Interface mutations in a minibinder designed against the repressor Rex

The target was Rex, a redox-sensing transcriptional repressor from Roseiflexus sp. The site was mostly helical, with a run of nonpolar side chains bordered by aromatic and charged ones.

Target sequence: MDRMEEPPDVVIRRLPLYARSLRYLLQEGVESVSSQELGDRINVTAAQIRKDLSYFGEFGKQGIGYNVRKLLQQIEDILGLTREWPVAVVGIGHLGEAIARYEGFRQQGIRIAGLFDSNPSKIGTVIDGMTVQSIEEADRIIREQGIRLAIIAVPARSAQEVTDRLVMAGVRAILSYAPTVLQVPDGVWVRYIDPVAILHSMTYYLARDINSARHNSPES

Starting binder, 86 residues: GDDDAGDTEAERRAKLRKELRKALTFEEMEAIFLFFVALHAEHGHNLDHPEVRRVKNIVQQILDVLAPTDGQMRDLQAPFEEALKQ

Computed backbone of the complex, before any changes:
Amino acid sequence: MDRMEEPPDVVIRRLPLYARSLRYLLQEGVESVSSQELGDRINVTAAQIRKDLSYFGEFGKQGIGYNVRKLLQQIEDILGLTREWPVAVVGIGHLGEAIARYEGFRQQGIRIAGLFDSNPSKIGTVIDGMTVQSIEEADRIIREQGIRLAIIAVPARSAQEVTDRLVMAGVRAILSYAPTVLQVPDGVWVRYIDPVAILHSMTYYLARDINSARHNSPES
Amino acid sequence: GDDDAGDTEAERRAKLRKELRKALTFEEMEAIFLFFVALHAEHGHNLDHPEVRRVKNIVQQILDVLAPTDGQMRDLQAPFEEALKQ
Repeated sequence: MDRMEEPPDVVIRRLPLYARSLRYLLQEGVESVSSQELGDRINVTAAQIRKDLSYFGEFGKQGIGYNVRKLLQQIEDILGLTREWPVAVVGIGHLGEAIARYEGFRQQGIRIAGLFDSNPSKIGTVIDGMTVQSIEEADRIIREQGIRLAIIAVPARSAQEVTDRLVMAGVRAILSYAPTVLQVPDGVWVRYIDPVAILHSMTYYLARDINSARHNSPES
Repeated sequence: GDDDAGDTEAERRAKLRKELRKALTFEEMEAIFLFFVALHAEHGHNLDHPEVRRVKNIVQQILDVLAPTDGQMRDLQAPFEEALKQ
């Protein structure tokens, strides 16, 4: 049973969307925004935005809107993004390398603090000034860097062993690109992203659009 | 009439955009873009490779439907655009 003083997970998952939209508004020089305007940008109703934010206190006044910079700072404080989170990336194939090079994580309060692989041909290579290290060094480096969040991009058959090693070293949150379900102890958070599955789900919607265009063909 | 028996193309695309925005989180969009970057690199940065071209076309169709703002485009497609320059 969820406690009344804790926001639902779905609310926590929406806060980054608000922050991202507010960052765009800030970059565009917008000083204030209504909940309606913010909601239109991210397909969330004004009522939902006000309800979500109400879990964390009073923000803005109805009919006046929100100061963009102030609201963004408040949401970043809530999400813990005012501190930098050191992150390990395990599995430096092409996807792992793309993840390690991605600058978008830096804007989200993430610093890549360790790159690990078991493949000798990968160990010792340098990606954006960071040396790929052996997975055998991960325990030490995770402890030294205070790493509690890891991203894994290893093959499915290696994912459980890598996960067990990371958890034993102190990792408590894992973002897995490996296409397999992981067994973790209580208190360890796992999120799964399967880009191929996501891509195939999108072709369903795109095929509907293409089929509608063909159905309207004048050749009938 | 008030009967919507036949949607215009604009109405149909707006409905699809709404459905896609509900179906696809920003994190999932990031994952698709990073996957494309990886796939492109795997095939020698060859945009003409069949698998690379197929994924590129799907990503482009998603972007065409979503029609993100310039700021959203910068964050969502920066890895994709970087790959396309090569």

All structures and changes in binding described here were computed predictions, not experimental observations. Binder helices 1 and 3 met the Rex helix running from Pro195 past Asp209, while helix 2 bridged that helix and the region around Rex His94 and Tyr102. Each mutant was compared with its parent, the best design up to that point, and all mutations refer to the binder.

The p.Phe26Gln and p.Ile58Val mutant was probably inferior by the score. Gln26 in helix 2 still met Rex Arg20 and added Leu17, while Val58 in helix 3 kept Rex Leu199 and Thr203 and added Leu206. Reduced nonpolar bulk at either position may have been costly.

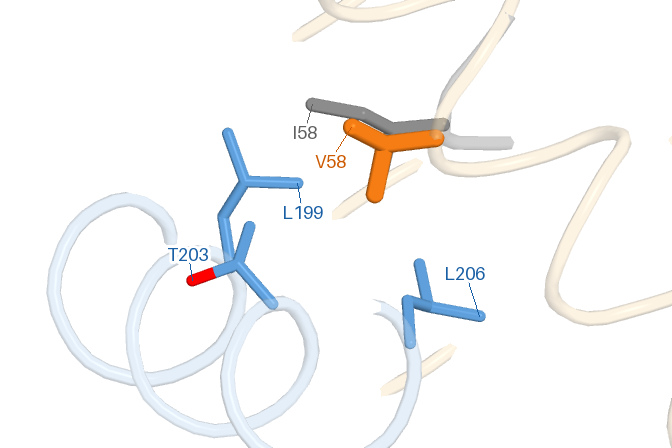
The p.Ile58Val site with Rex Leu199, Thr203 and Leu206, showing the old side chain in gray, the new in orange and target residues in blue. Each close-up shows one of several predicted models, with close polar atoms joined by dashes; the text follows the consensus of the predictions, so the two can differ.

With p.Glu27Met, the score was essentially unchanged. The helix 2 glutamate had only grazed Rex Pro16 and Ile193, whereas methionine lay against Arg191 and Ile193. Loss of the salt bridge between binder Glu19 and Rex Arg208 may have offset this packing.

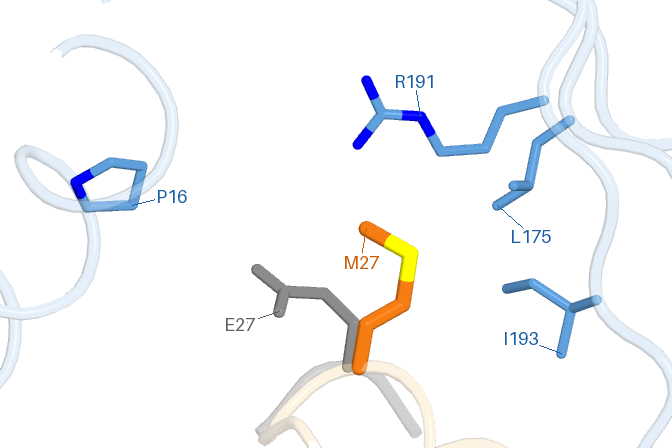
The p.Glu27Met site with Rex Pro16, Leu175, Arg191 and Ile193.

Combining p.Ile32Arg with p.Gln72Met was computed to be probably unfavorable. Arg32 in helix 2 kept isoleucine's contacts with Rex Ile198 and Leu199 and hydrogen-bonded to the Ile198 backbone, but its charge may have suited this nonpolar patch poorly. In helix 4, Met72 replaced marginal contacts with packing against Rex Arg20 and Ser21.

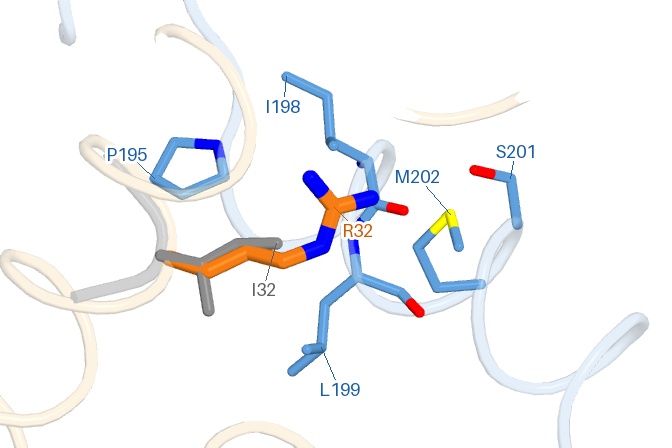
The p.Ile32Arg site with Rex Ile198, Leu199 and Met202.

The p.Glu27Val mutant scored level with the parent. Like glutamate, valine only skimmed Rex near Ile193, suggesting that this position contributed little.

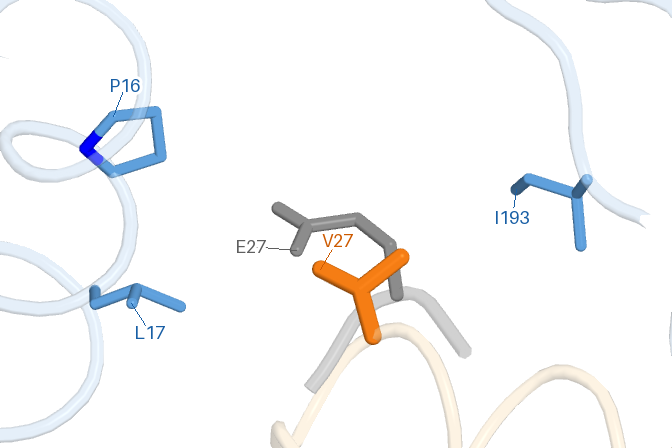
The p.Glu27Val site with Rex Pro16, Leu17 and Ile193.

The charge reversal p.Glu42Lys scored above the parent and was carried forward. Both side chains rested against Rex His94 from helix 2, and binder Glu30 gained a contact with Rex Phe105. Lysine may have suited the local electrostatics better, although no new salt bridge appeared.

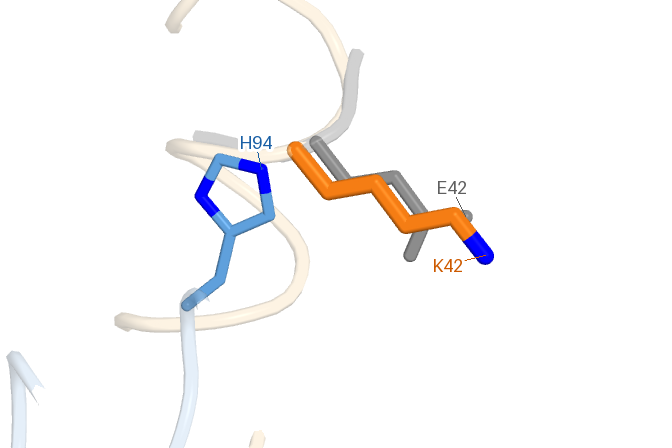
The p.Glu42Lys site with Rex His94.

Together, p.Ala38Tyr and p.Val55Tyr scored far below the parent, and the complex could not be modelled reliably. Ala38 in helix 2 had sat against Rex His94 and Leu95, and Val55 in helix 3 against Rex Leu199. One or both positions presumably lacked room for an aromatic ring.

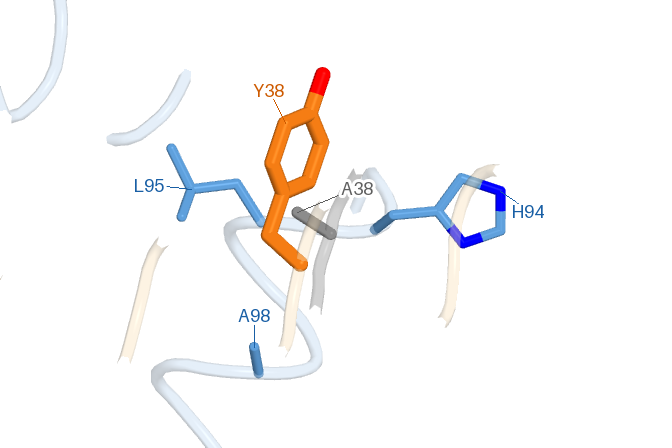
The p.Ala38Tyr site with Rex His94, Leu95 and Ala98.

The pair p.Glu28Leu and p.Val55Met was computed to be strongly unfavorable. The two positions kept their respective Rex partners, Ile198 and Leu199, but binder Ile32 lost Rex Ile198 and binder Ala23 shifted from Rex Tyr205 to Met202. The longer methionine may have disturbed the fit, though its effect was not separated from that of Leu28.

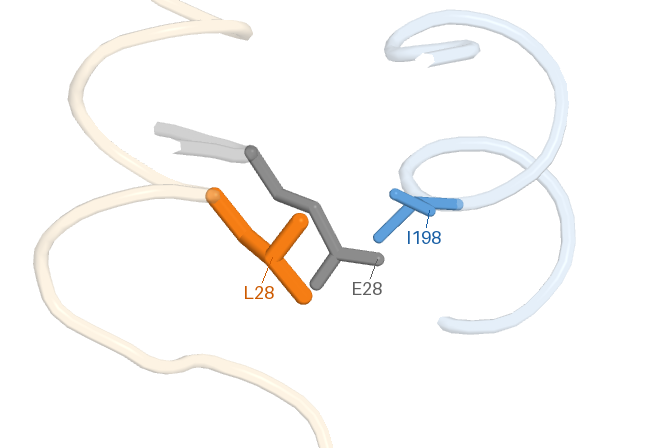
The p.Glu28Leu site with Rex Ile198.

The p.Leu24Tyr and p.Gln61Phe mutant was superior by the score and became the parent. In the loop after helix 1, leucine had contacted Rex Met202; tyrosine also reached Ile198 and Tyr205 and hydrogen-bonded to Ser201 and the nearby backbone. In helix 3, Phe61 extended glutamine's contact with Rex Leu206 to Tyr205 and Asp209. Either ring could have helped by covering more of the target helix.

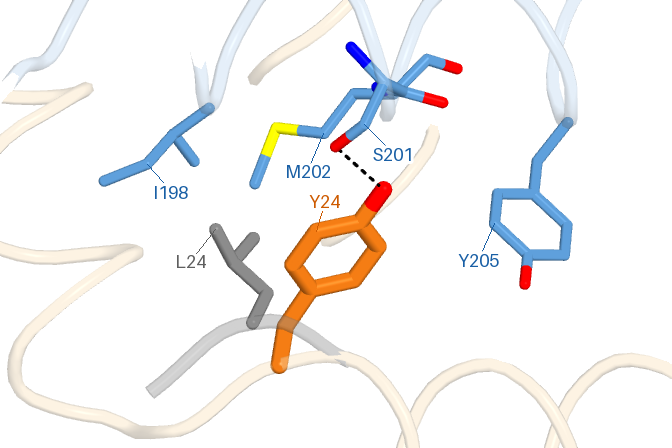
The p.Leu24Tyr site with Rex Ile198, Ser201, Met202 and Tyr205.

The mutation p.Ala41Asn was computed to be neutral. Both residues lay at the fringe of Rex His94, and the amide found no hydrogen-bonding partner on the target.

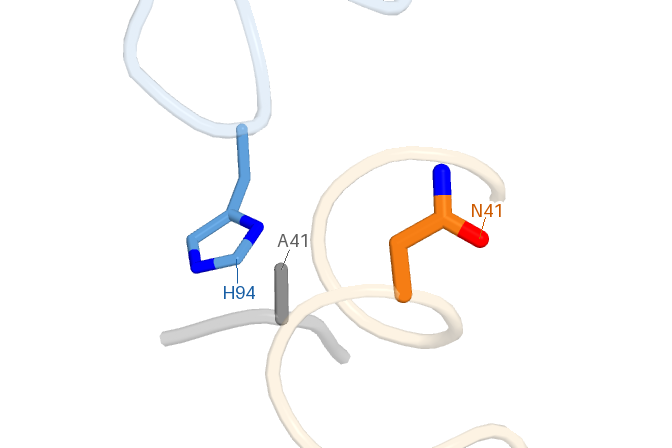
The p.Ala41Asn site with Rex His94.

Pairing p.Arg12Ser with p.Phe33Leu left predicted binding about the same. Position 12 in helix 1 only brushed Rex Ser212 and Asn216 with either residue. Leu33 in helix 2 gave up most of phenylalanine's contact with Rex Tyr102, apparently at little net cost.

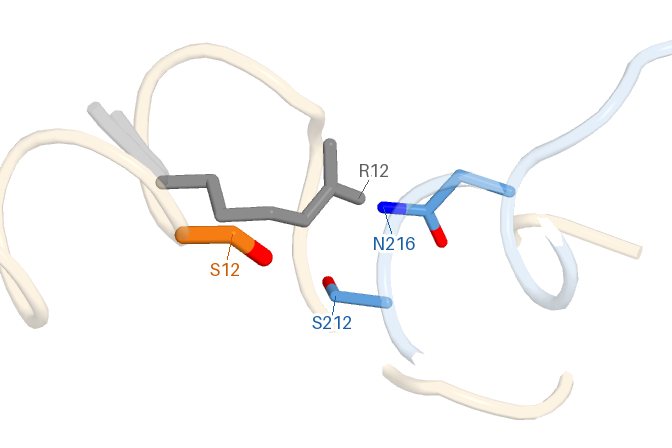
The p.Arg12Ser site with Rex Ser212 and Asn216.

The reversion p.Tyr24Leu, made with p.Gly71Pro, was predicted to improve binding, and both were retained. Leu24 gave up tyrosine's hydrogen bonds and touched only Rex Met202, while Pro71 in helix 4 lost glycine's hydrogen bonds to Rex Arg41. These losses did not explain the gain. Proline may have stiffened the backbone, but neither mutation was tested alone.

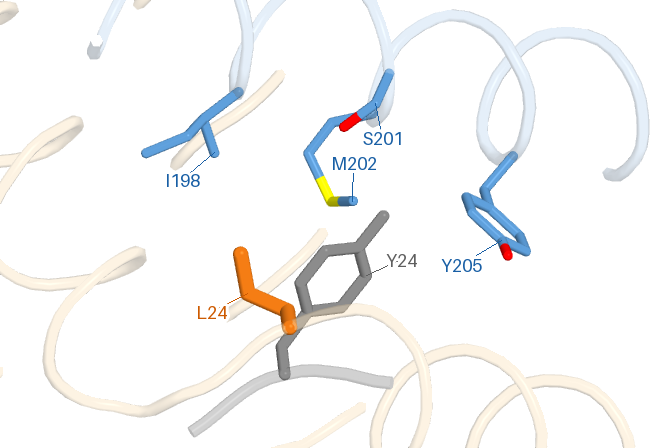
The p.Tyr24Leu site with Rex Ile198, Ser201, Met202 and Tyr205.

A mutant carrying p.Arg21Ile and p.Ile32Thr scored on a par with the parent. Position 21 in helix 1 exchanged Rex Asn43 for the nonpolar Leu17 and Ile42. The smaller, more polar Thr32 kept Rex Leu199 but lost Pro195 and Ile198, so the two effects may have cancelled.

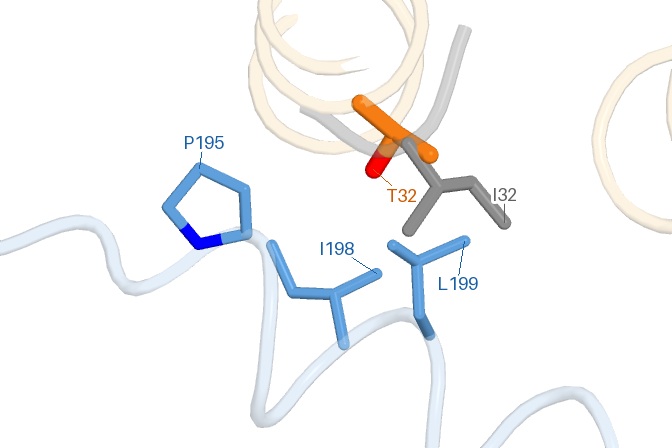
The p.Ile32Thr site with Rex Pro195, Ile198 and Leu199.

For p.Phe35Tyr, no appreciable change in binding was predicted. This helix 2 ring stayed against Rex Pro195, Val196 and Leu199, and the added hydroxyl seemed to be tolerated without benefit.

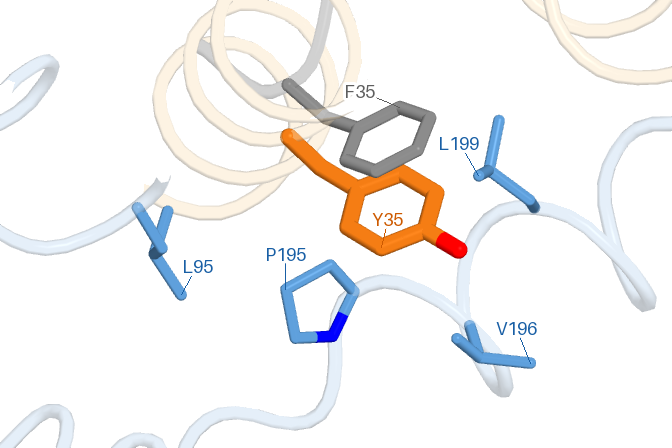
The p.Phe35Tyr site with Rex Leu95, Pro195, Val196 and Leu199.

The p.Asp3His and p.Ile32Trp mutant was far inferior by the score. Position 3 had no persistent target contact before or after. Trp32 traded Rex Pro195 for Met202, and binder Phe35, Val55 and Ile58 all lost Rex Leu199, suggesting that the bulky indole pried the nonpolar core apart.

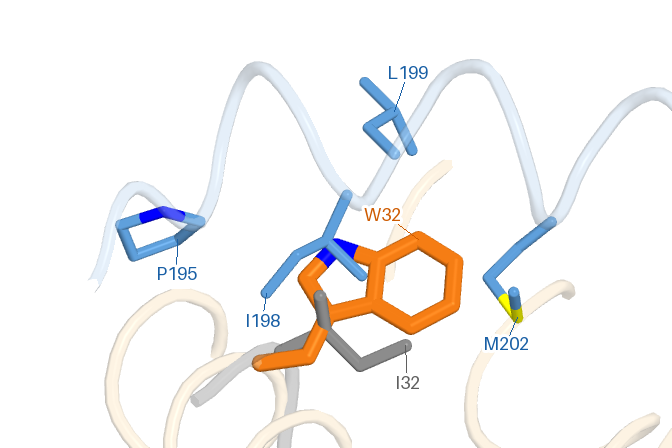
The p.Ile32Trp site with Rex Pro195, Ile198, Leu199 and Met202.

At the amino terminus, p.Gly1Ser was neutral by the score. Glycine had no lasting partner and serine scarcely reached Rex His215, consistent with a loose tail.

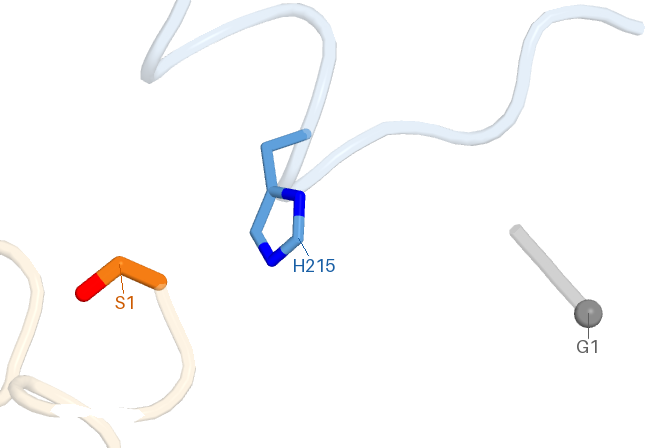
The p.Gly1Ser site with Rex His215, with the old binder superposed on the new pose.

Introducing p.Asp4Ser with p.Ala38Leu was predicted to impair binding severely. Position 4 in the tail gained only a glancing contact with Rex Asn216. Leu38 still met Rex His94 and Leu95, but binder Glu30 lost its hydrogen bond to Rex Gln108, and binder Ile32 lost Rex Pro195. Extra bulk at position 38 may have displaced helix 2, which would also fit the tyrosine result.

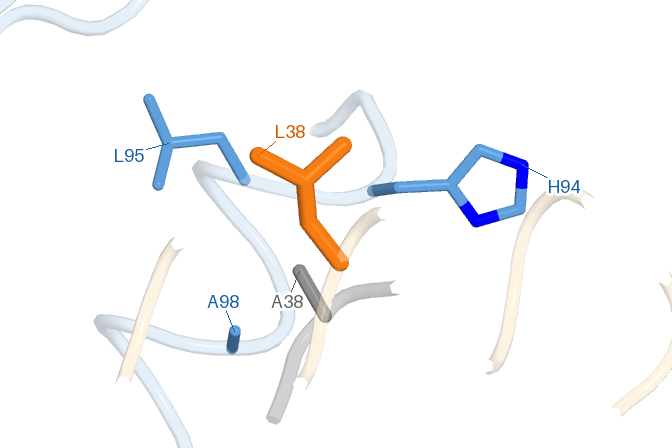
The p.Ala38Leu site with Rex His94, Leu95 and Ala98.

With p.Ile32Val and p.Gln72Ala, the mutant scored about the same as the parent. Val32 kept Rex Ile198 and Leu199 and exchanged Pro195 for Met202, while Ala72 preserved the contact with Rex Arg20. A compact branched residue appeared sufficient at position 32.

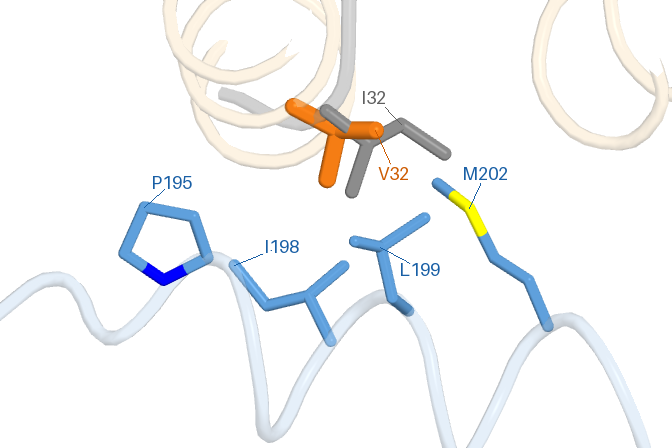
The p.Ile32Val site with Rex Pro195, Ile198, Leu199 and Met202.

The combination of p.Asp3Ile and p.Leu20Trp scored below the parent. Position 3 remained without a stable partner. Leu20 in helix 1 had rested on Rex Met202 and Tyr205; tryptophan kept Tyr205 and hydrogen-bonded to its backbone, but left Met202 for Leu206 and Asp209. Binder Glu19 lost its salt bridge to Rex Arg208, suggesting that the large ring shifted the helix.

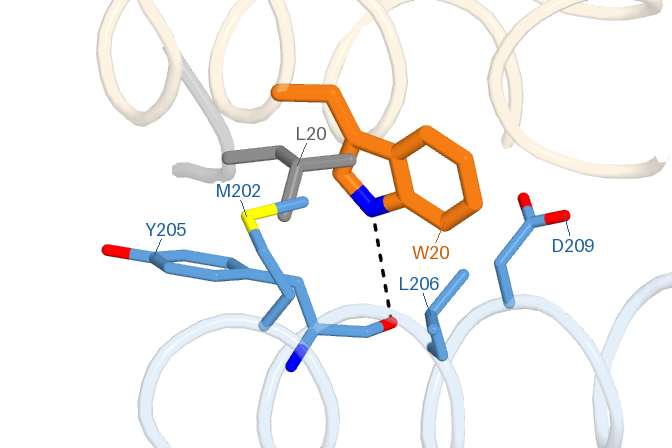
The p.Leu20Trp site with Rex Met202, Tyr205, Leu206 and Asp209.

The best design overall carried p.Glu42Lys, p.Gln61Phe and p.Gly71Pro. It scored far above the starting binder, and its interface was predicted with confidence.

Final sequence: GDDDAGDTEAERRAKLRKELRKALTFEEMEAIFLFFVALHAKHGHNLDHPEVRRVKNIVQFILDVLAPTDPQMRDLQAPFEEALKQ

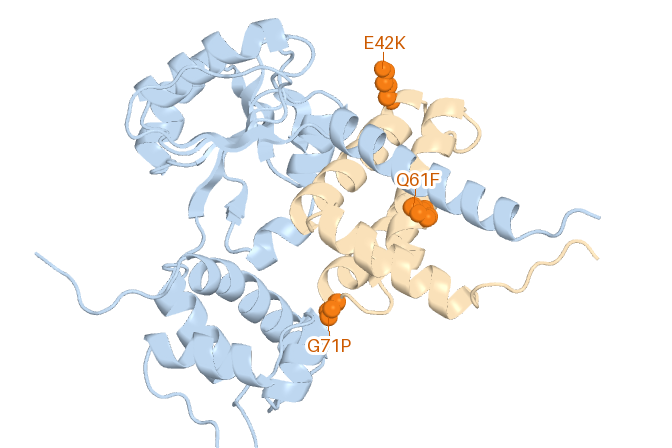
The final complex, with Rex in pale blue, the binder in pale orange and side chains that differ from the start as orange spheres.

The predictions favored a closely fitted nonpolar core over Rex Pro195, Ile198, Leu199 and Met202. The binder supplied it through a compact branched residue at 32, an aromatic ring at 35, and the aliphatic Leu20, Leu24, Val55, Ile58 and Ile62. Around this core, binder Leu34 lay against Rex Ala98 and Tyr102, binder Glu30 hydrogen-bonded to Rex Tyr102 and Gln108, and binder Glu19 paired with Rex Arg208. Beside Rex His94, the favored binder residues were a small alanine at 38 and lysine rather than glutamate at 42. Phe61 and Pro71 belonged to favorable pairs, although their individual contributions remained unresolved.

The predictions argued against enlarging binder positions 20, 32, 38 and 55, and probably against a charge at 32, with the caveat that all this evidence came from double mutants. Mutations at the peripheral binder positions 1, 27 and 41 made little difference, and added contacts alone were no guarantee of better predicted binding.